The target is a DUF1033 family protein from Macrococcus armenti.

Target sequence: MFEVVTIRTEYEGWWLFDDLWESVTDYQCFSSIQSAELYYMKRLEKLRERYKNEQIGKYNIHAFYNNCELEYCEDCGEDVQIFHSLIVFKDKKAYNMPF

Starting nanobody, numbered sequentially along the chain: QVQLQESGGGLVQPGGSLRLSCAASGSISRSAGMGWYRQPPGKQREWVATIKRRGTTFYADSVKGRFAISRDNAKNTVYLQMNDLKPEDTAVYYCNAGQGPVESWGQGTQVTVSS

Folding the sequences together gives this model.
Amino acid sequence: MFEVVTIRTEYEGWWLFDDLWESVTDYQCFSSIQSAELYYMKRLEKLRERYKNEQIGKYNIHAFYNNCELEYCEDCGEDVQIFHSLIVFKDKKAYNMPF
Amino acid sequence: QVQLQESGGGLVQPGGSLRLSCAASGSISRSAGMGWYRQPPGKQREWVATIKRRGTTFYADSVKGRFAISRDNAKNTVYLQMNDLKPEDTAVYYCNAGQGPVESWGQGTQVTVSS
């Protein structure tokens, strides 16, 4: 089972903290890699239209952000950058998409 | 880049306790998480615990219930309280402030659990 997931977090998605599922903003699952790839490519285009900045990191995970989308961190005493990350899972493990 | 210095390791008997410290040269809030790893003799480095910027903690199953990670943002320091220590906890313990692959590692502190 393939899951194509977008999360909204104060970190890039490749950190893969166990509680990331609490921050999901878009979710679709597929039985085939081919269907997952089509949806993934559609998500990439949508995210690239919405966000000015894009970083690609570990596991080929894409993290998108706008510089002005910040959240205050009381525990840190400063604003932190908000990221929207596109992650593919295969059987609950991060899956390296070939783009 | 943040510089990290571990301390607090030593020799302890089984069932004993130690508290490790990791002093950082810069703001630890710049990293989404701080962590502890360990390398047992002749084995690969393994993850032990992580604490997120806002204090959420995660532990490896082998240490859950015995170890506690915490942070002090004012002191730029992360701690690892290790209780009920066992011989298999013997390792060099490393503090980490990086986004994996890790760019900021400390030099390590030796923990030896032996009678």
């Amino acid at each position: 089972m393939f899951e194509v997931v977008t999360i909204r977090t104060e970190y890039e998605g490749w950190w893969l903290f166990d509680d990331l599922w609490e921050s999901v903003t878009d979710y679709q699952c597929f039985s085939s890699i081919q269907s997952a790839e089509l949806y993934y490519m559609k998500r990439l285009e949508k995210l690239r239209e919405r966000y000015k900045n894009e970083q690609i990191g570990k596991y080929n995970i894409h993290a998108f952000y706008n510089n002005c989308e910040l959240e205050y961190c009381e525990d840190c005493g400063e604003d932190v950058q908000i990221f929207h990350s596109l992650i593919v899972f295969k059987d609950k493990k991060a899956y390296n998409m070939p783009f | 880049q943040v510089q990290l210095q571990e301390s607090g390791g030593g020799l302890v008997q089984p069932g004993g306790s130690l508290r490790l410290s990791c002093a950082a040269s810069g703001s630890i809030s710049r990293s989404a998480g701080m962590g502890w790893y360990r390398q047992p003799p002749g084995k690969q480095r393994e993850w032990v615990a992580t604490i997120k910027r806002r204090g959420t903690t995660f532990y490896a199953d082998s240490v859950k219930g015995r170890f506690a990670i915490s942070r002090d943002n004012a002191k730029n320091t992360v701690y690892l309280q290790m209780n009920d220590l066992k011989p298999e906890d013997t390792a060099v313990y490393y503090c980490n402030a990086g986004q994996g692959p890790v760019e900021s590692w400390g030099q390590g502190t030796q923990v030896t659990v032996s009678s």

All structures and binding outcomes here come from computational prediction, not from measurement.

## Mutant 1: position 98

G98, in the binder's CDR3, only grazes the target's W15. What follows from G to L at position 98?

Computed binding goes up, and this mutant becomes the baseline, the design on which the next is built. L98 rests against target W15 and F17, and the backbone of binder G100 gains a hydrogen bond to W15. A side chain here probably fills space that glycine leaves empty beside the aromatic rings.

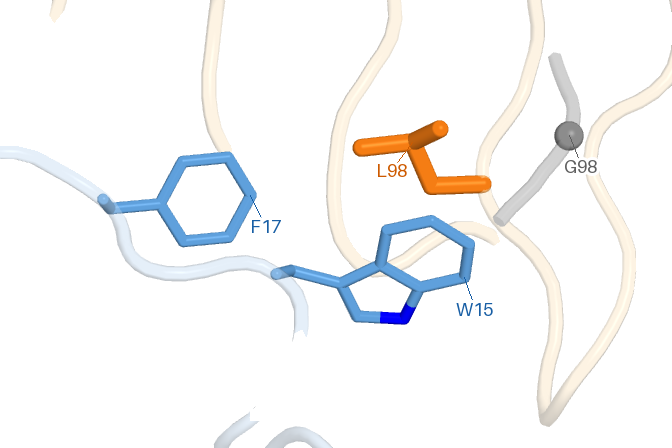
G to L at position 98, with the old residue in gray, the new one in orange and target W15 and F17 in blue. Dashes in these pictures mark polar contacts in a single prediction; the description keeps to bonds found in a majority of the models.

## Mutant 2: position 29

In CDR1, S29 touches target C76 and hydrogen-bonds to target E78. Does S to T at position 29 matter?

The replacement is predicted to strengthen binding and is kept. T29 stays on C76 but gives up the hydrogen bond, while binder framework residue R71 gains a salt bridge to target D75. The benefit may therefore be indirect.

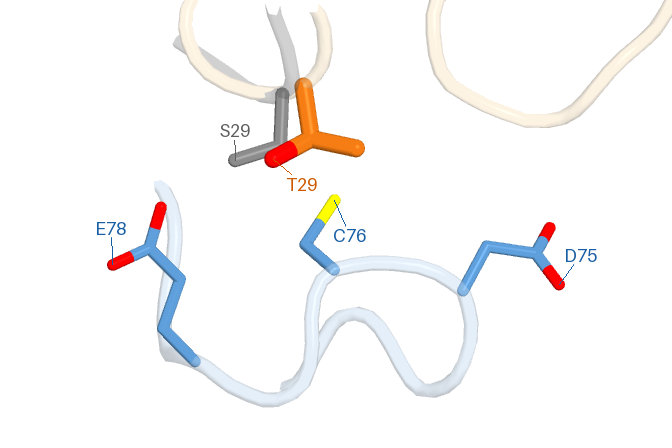
S to T at position 29, near target D75, C76 and E78.

## Mutant 3: positions 58 and 101

Binder F58 lies against target D18 and D19, and binder P101 skims target E12, W14 and W15. What comes of pairing F to H at position 58 with P to W at position 101?

Predicted affinity is far lower, so the baseline stands. W101 meets W14, but H58 makes no lasting contact. Losing the phenyl ring's packing is a plausible cause, though the two replacements cannot be separated.

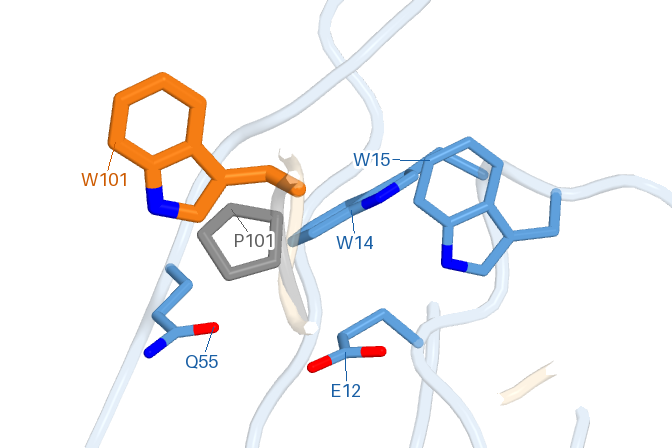
P to W at position 101, near target E12, W14, W15 and Q55.

## Mutant 4: position 103

E103 in CDR3 leans on target W15 and forms a salt bridge with target K58. How does E to I at position 103 fare?

It underperforms in silico by a wide margin and is dropped. Isoleucine still touches W15 but cannot pair with lysine, which suggests that the negative charge matters here.

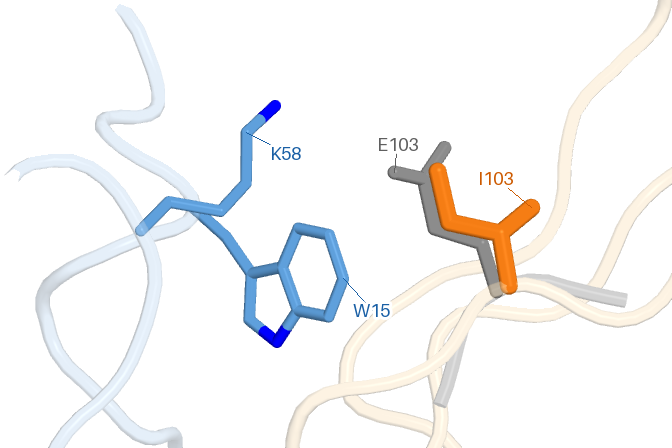
E to I at position 103, beside target W15 and K58.

## Mutant 5: position 98

Binder L98 sits against target W15 and F17. What does L to Q at position 98 do?

Computed binding is essentially unchanged, and leucine stays. Glutamine reaches both rings too, so size and fit may count for more than hydrophobicity.

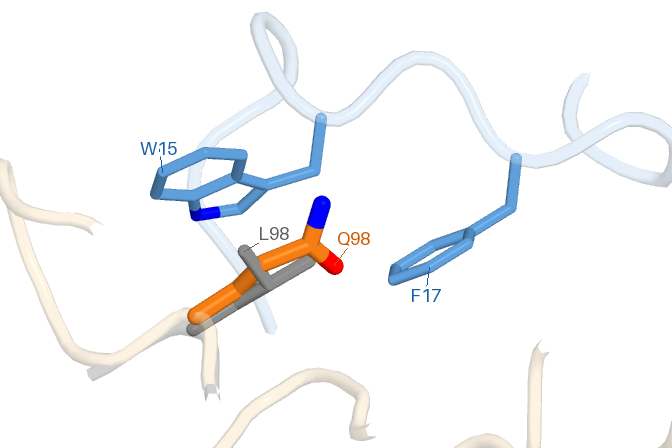
L to Q at position 98, beside target W15 and F17.

## Mutant 6: positions 30 and 52

Binder R30 brushes target E78, while binder K52 contacts target F17 and forms a salt bridge with target D19. What happens with R to N at position 30 plus K to I at position 52?

This mutant is expected to be a weaker binder and is set aside. N30 has no stable partner, and I52 keeps F17 but loses D19. Neighboring binder R53 also loses contacts. The missing salt bridge to D19 likely contributes, although neither replacement is tested alone.

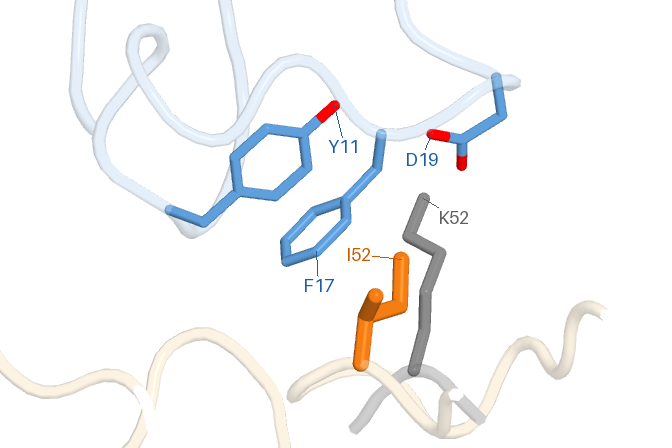
K to I at position 52, near target Y11, F17 and D19.

## Mutant 7: position 101

Binder P101 makes only glancing contact with target E12, W14 and W15. What is the effect of P to K at position 101?

The mutant outperforms the baseline in silico and takes its place. K101 lies along W14 and hydrogen-bonds to the backbone of target I56. Lysine seems to suit the site by offering a hydrocarbon stem to the ring and a polar tip beyond it.

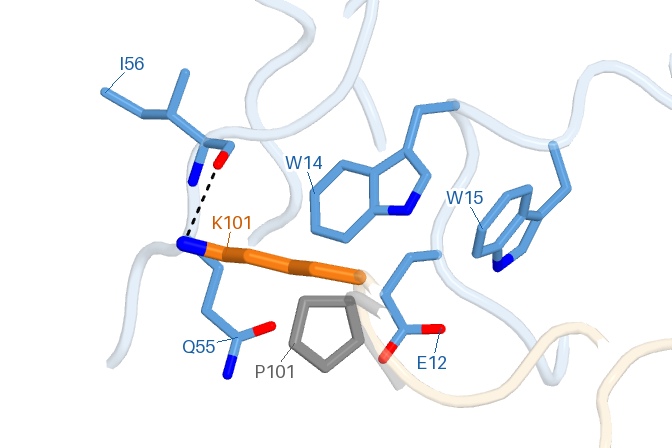
P to K at position 101, near target W14, W15, Q55 and I56.

## Mutant 8: position 98

Binder L98 contacts the aromatic target residues W15 and F17. How do they respond to L to F at position 98?

Computed binding goes down, so leucine remains. F98 touches the same residues, and the contacts do not explain the decline.

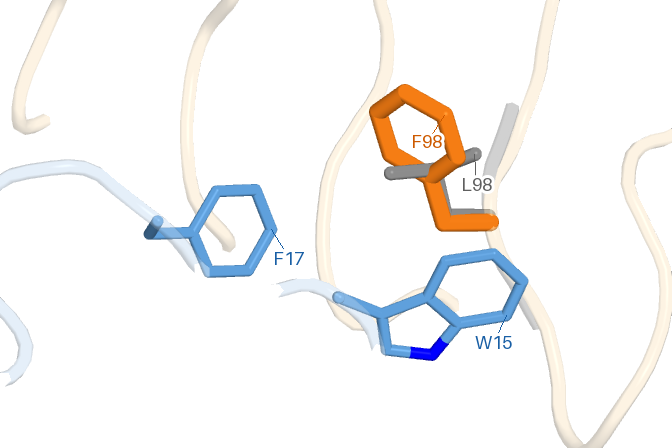
L to F at position 98, beside target W15 and F17.

## Mutant 9: positions 29 and 58

Binder T29 rests on target C76, and binder F58 on target D18 and D19. Where do T to F at position 29 and F to T at position 58 lead?

The pair is predicted to weaken binding greatly, and neither is kept. The binder cannot be placed reliably, so its new contacts are unknown. Crowding at 29, lost packing at 58, or both could be responsible.

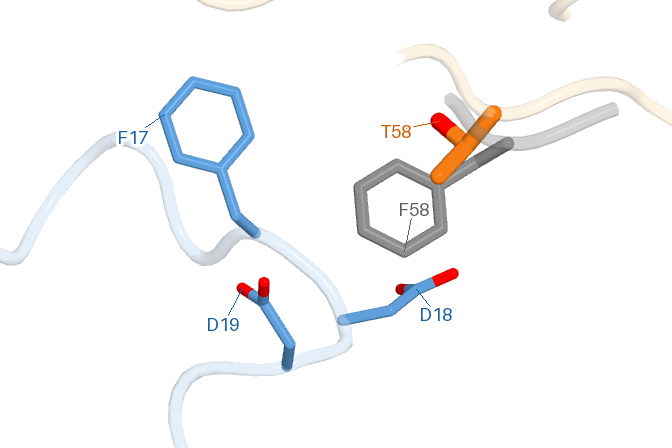
F to T at position 58, near target F17, D18 and D19.

## Mutant 10: positions 33 and 58

Binder G33 just reaches target F17, next to the target aspartates that binder F58 covers. What about G to E at position 33 with F to L at position 58?

Predicted affinity is much lower, and the baseline holds. No trustworthy binding arrangement emerges. A new negative charge near this acidic stretch may be unwelcome, but removing the ring could equally be the cause.

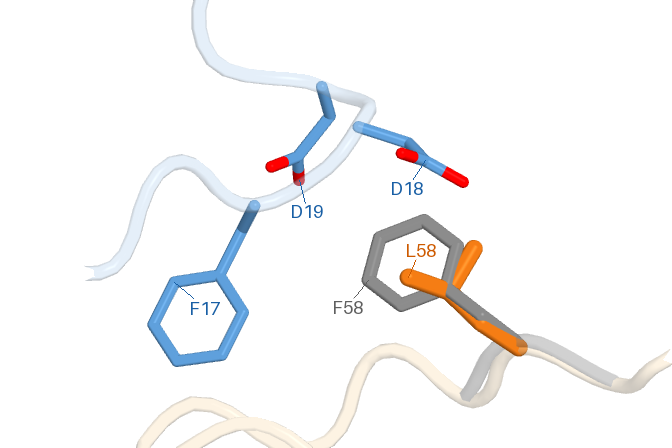
F to L at position 58, overlaid on the baseline's pose near target F17, D18 and D19.

## Mutant 11: position 53

R53 in CDR2 hydrogen-bonds to the backbone of target E10 and touches target C76 and V80. What does R to L at position 53 bring?

It underperforms in silico and is discarded. Leucine preserves the contacts with C76 and V80 but not the hydrogen bond, so arginine's polar end probably adds something that packing alone cannot.

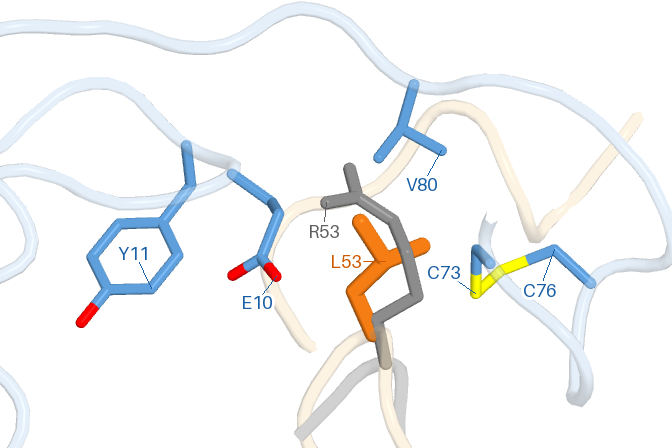
R to L at position 53, near target E10, C73, C76 and V80.

## Mutant 12: positions 54 and 98

Binder R54 touches target C73, forms a salt bridge with target E10 and hydrogen-bonds to the backbone of target Y72. Binder L98 lies on target W15 and F17. How do R to Y at position 54 and L to Y at position 98 perform together?

Predicted affinity is higher, and both enter the baseline. Y54 spreads over target E10, E71, C73 and V80 and hydrogen-bonds to E71, while Y98 keeps leucine's partners. Broader packing at 54 may outweigh the lost salt bridge, but neither tyrosine can be credited alone.

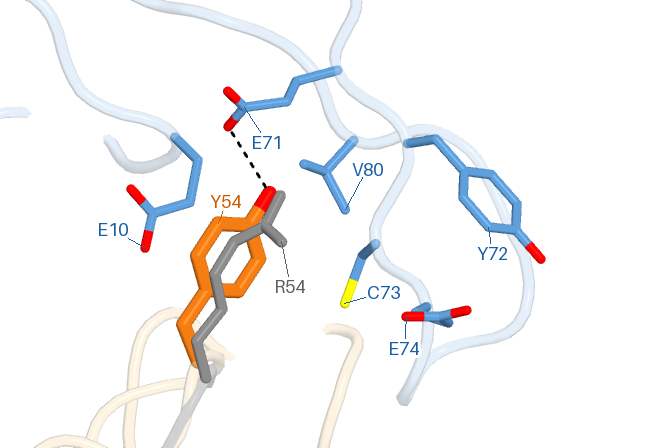
R to Y at position 54, near target E10, E71, Y72, C73 and V80.

## Mutant 13: position 58

Binder F58 still covers target D18 and D19. Does the hydroxyl added by F to Y at position 58 make a difference?

The mutant is expected to be a weaker binder, so phenylalanine stays. Y58 hydrogen-bonds to D19 but loses the ring's packing, and binder T50 loses contact with target F17. The new bond apparently does not repay the poorer fit.

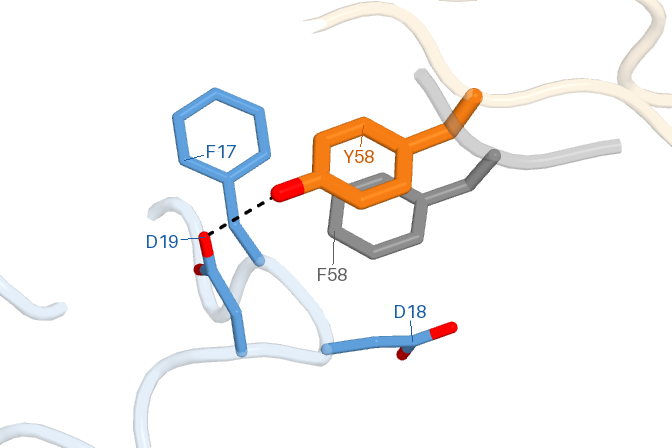
F to Y at position 58, near target F17, D18 and D19.

## Mutant 14: position 30

Binder R30 has only marginal contact with target E78. What results from R to K at position 30?

Predicted affinity stays about level, and the baseline keeps arginine. Lysine is just as loosely engaged with E78, as might be expected of a like-charged replacement at the interface's edge.

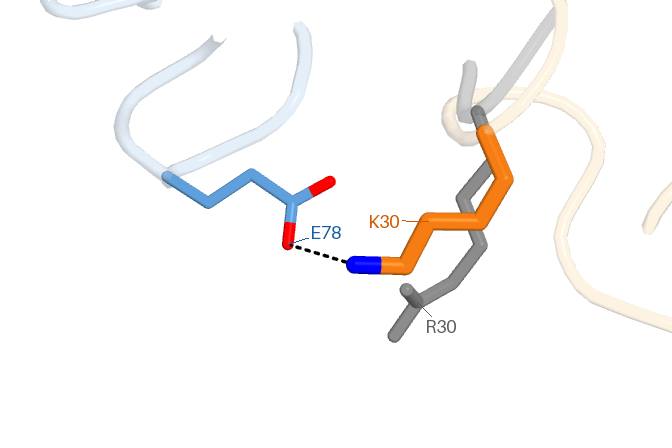
R to K at position 30, near target E78.

## Mutant 15: position 100

The backbone of binder G100 now hydrogen-bonds to target W14. How does G to W at position 100 turn out?

Computed binding goes down sharply, and glycine is retained. The hydrogen bond survives, so the contacts offer no explanation. The loop may need glycine's flexibility or small size.

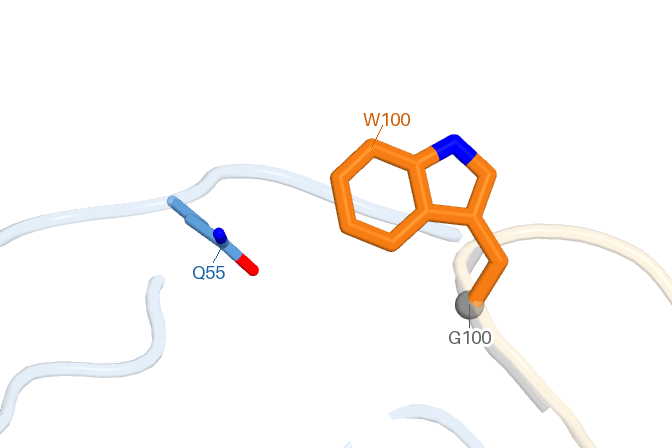
G to W at position 100, near target Q55.

## Mutant 16: position 29

Binder T29 touches target C76, amid acidic target residues. What does T to R at position 29 do there?

It is predicted to weaken binding and is not adopted. R29 keeps the contact and adds a hydrogen bond to the backbone of C76, which leaves the loss unexplained. A long side chain may be costly to accommodate.

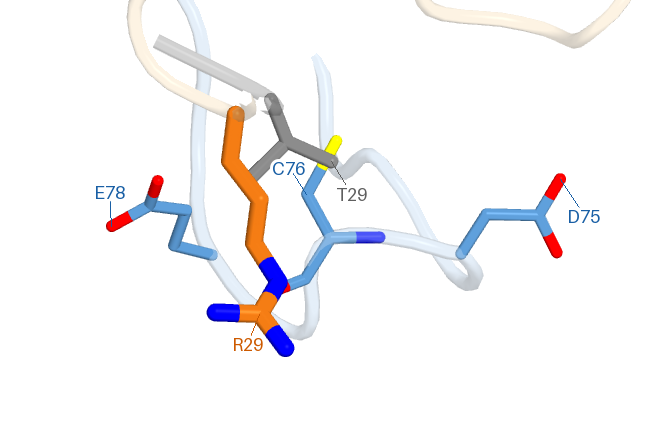
T to R at position 29, near target D75, C76 and E78.

## Mutant 17: positions 99 and 103

Binder Q99 scarcely meets target W15, while binder E103 touches that ring and pairs with target K58. What follows from Q to W at position 99 with E to Q at position 103?

The mutant heavily underperforms in silico and is rejected. Its placement is too uncertain to read contacts from. Removing the charge at 103 may hurt, as with isoleucine, but the bulky W99 could also contribute.

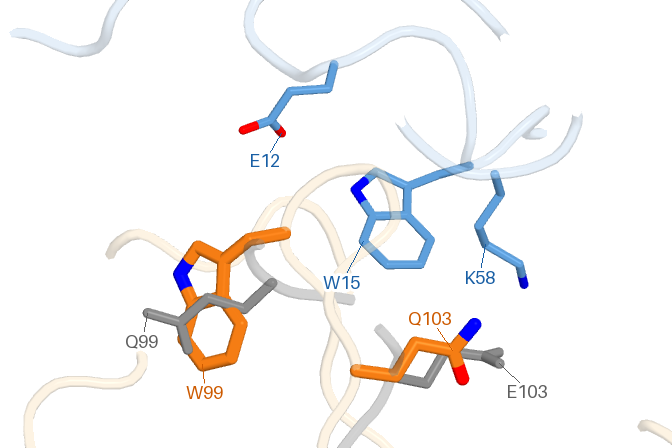
Q to W at position 99 and E to Q at position 103, overlaid on the baseline's pose near target E12, W15 and K58.

## What the target wants

The best design is mutant 12, whose predicted affinity is far higher than the starting nanobody's. It carries S to T at position 29, R to Y at position 54, G to Y at position 98 and P to K at position 101, and its interface is modelled with confidence.

Final sequence: QVQLQESGGGLVQPGGSLRLSCAASGSITRSAGMGWYRQPPGKQREWVATIKRYGTTFYADSVKGRFAISRDNAKNTVYLQMNDLKPEDTAVYYCNAYQGKVESWGQGTQVTVSS

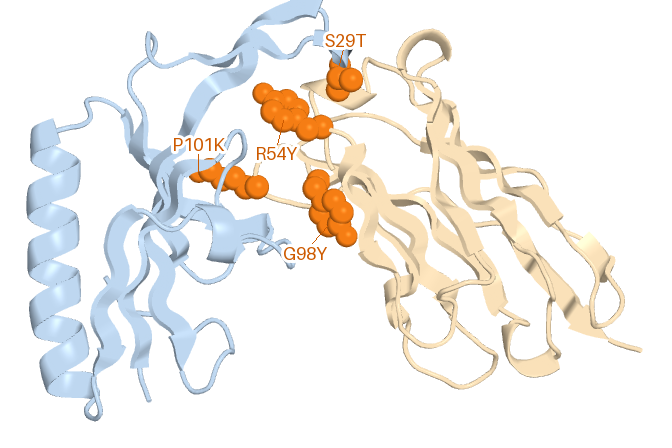
The final complex, with the target pale blue, the binder pale orange and the side chains that differ from the start as orange spheres.

The predictions favor a CDR3 that covers the target's W14, W15 and F17 and adds polar anchors: K101 to the backbone of target I56, and acidic E103 to target K58. Position 100 does much better as glycine than as tryptophan. Position 98 benefits from a side chain: leucine and glutamine serve about equally, phenylalanine less well, and tyrosine is supported only alongside Y54.

In CDR2, they favor K52 paired with target D19, R53 bonded to the backbone of target E10, Y54 across target E71, C73 and V80, and phenylalanine at 58. In CDR1, compact T29 suits target C76, while position 30 accepts arginine or lysine.

The changes to avoid, by these predictions, are bulk at 29 or 100, loss of charge at 52, 53 or 103, and replacement of F58, though some of that evidence comes from paired replacements. An added hydrogen bond or a larger ring does not by itself raise computed binding.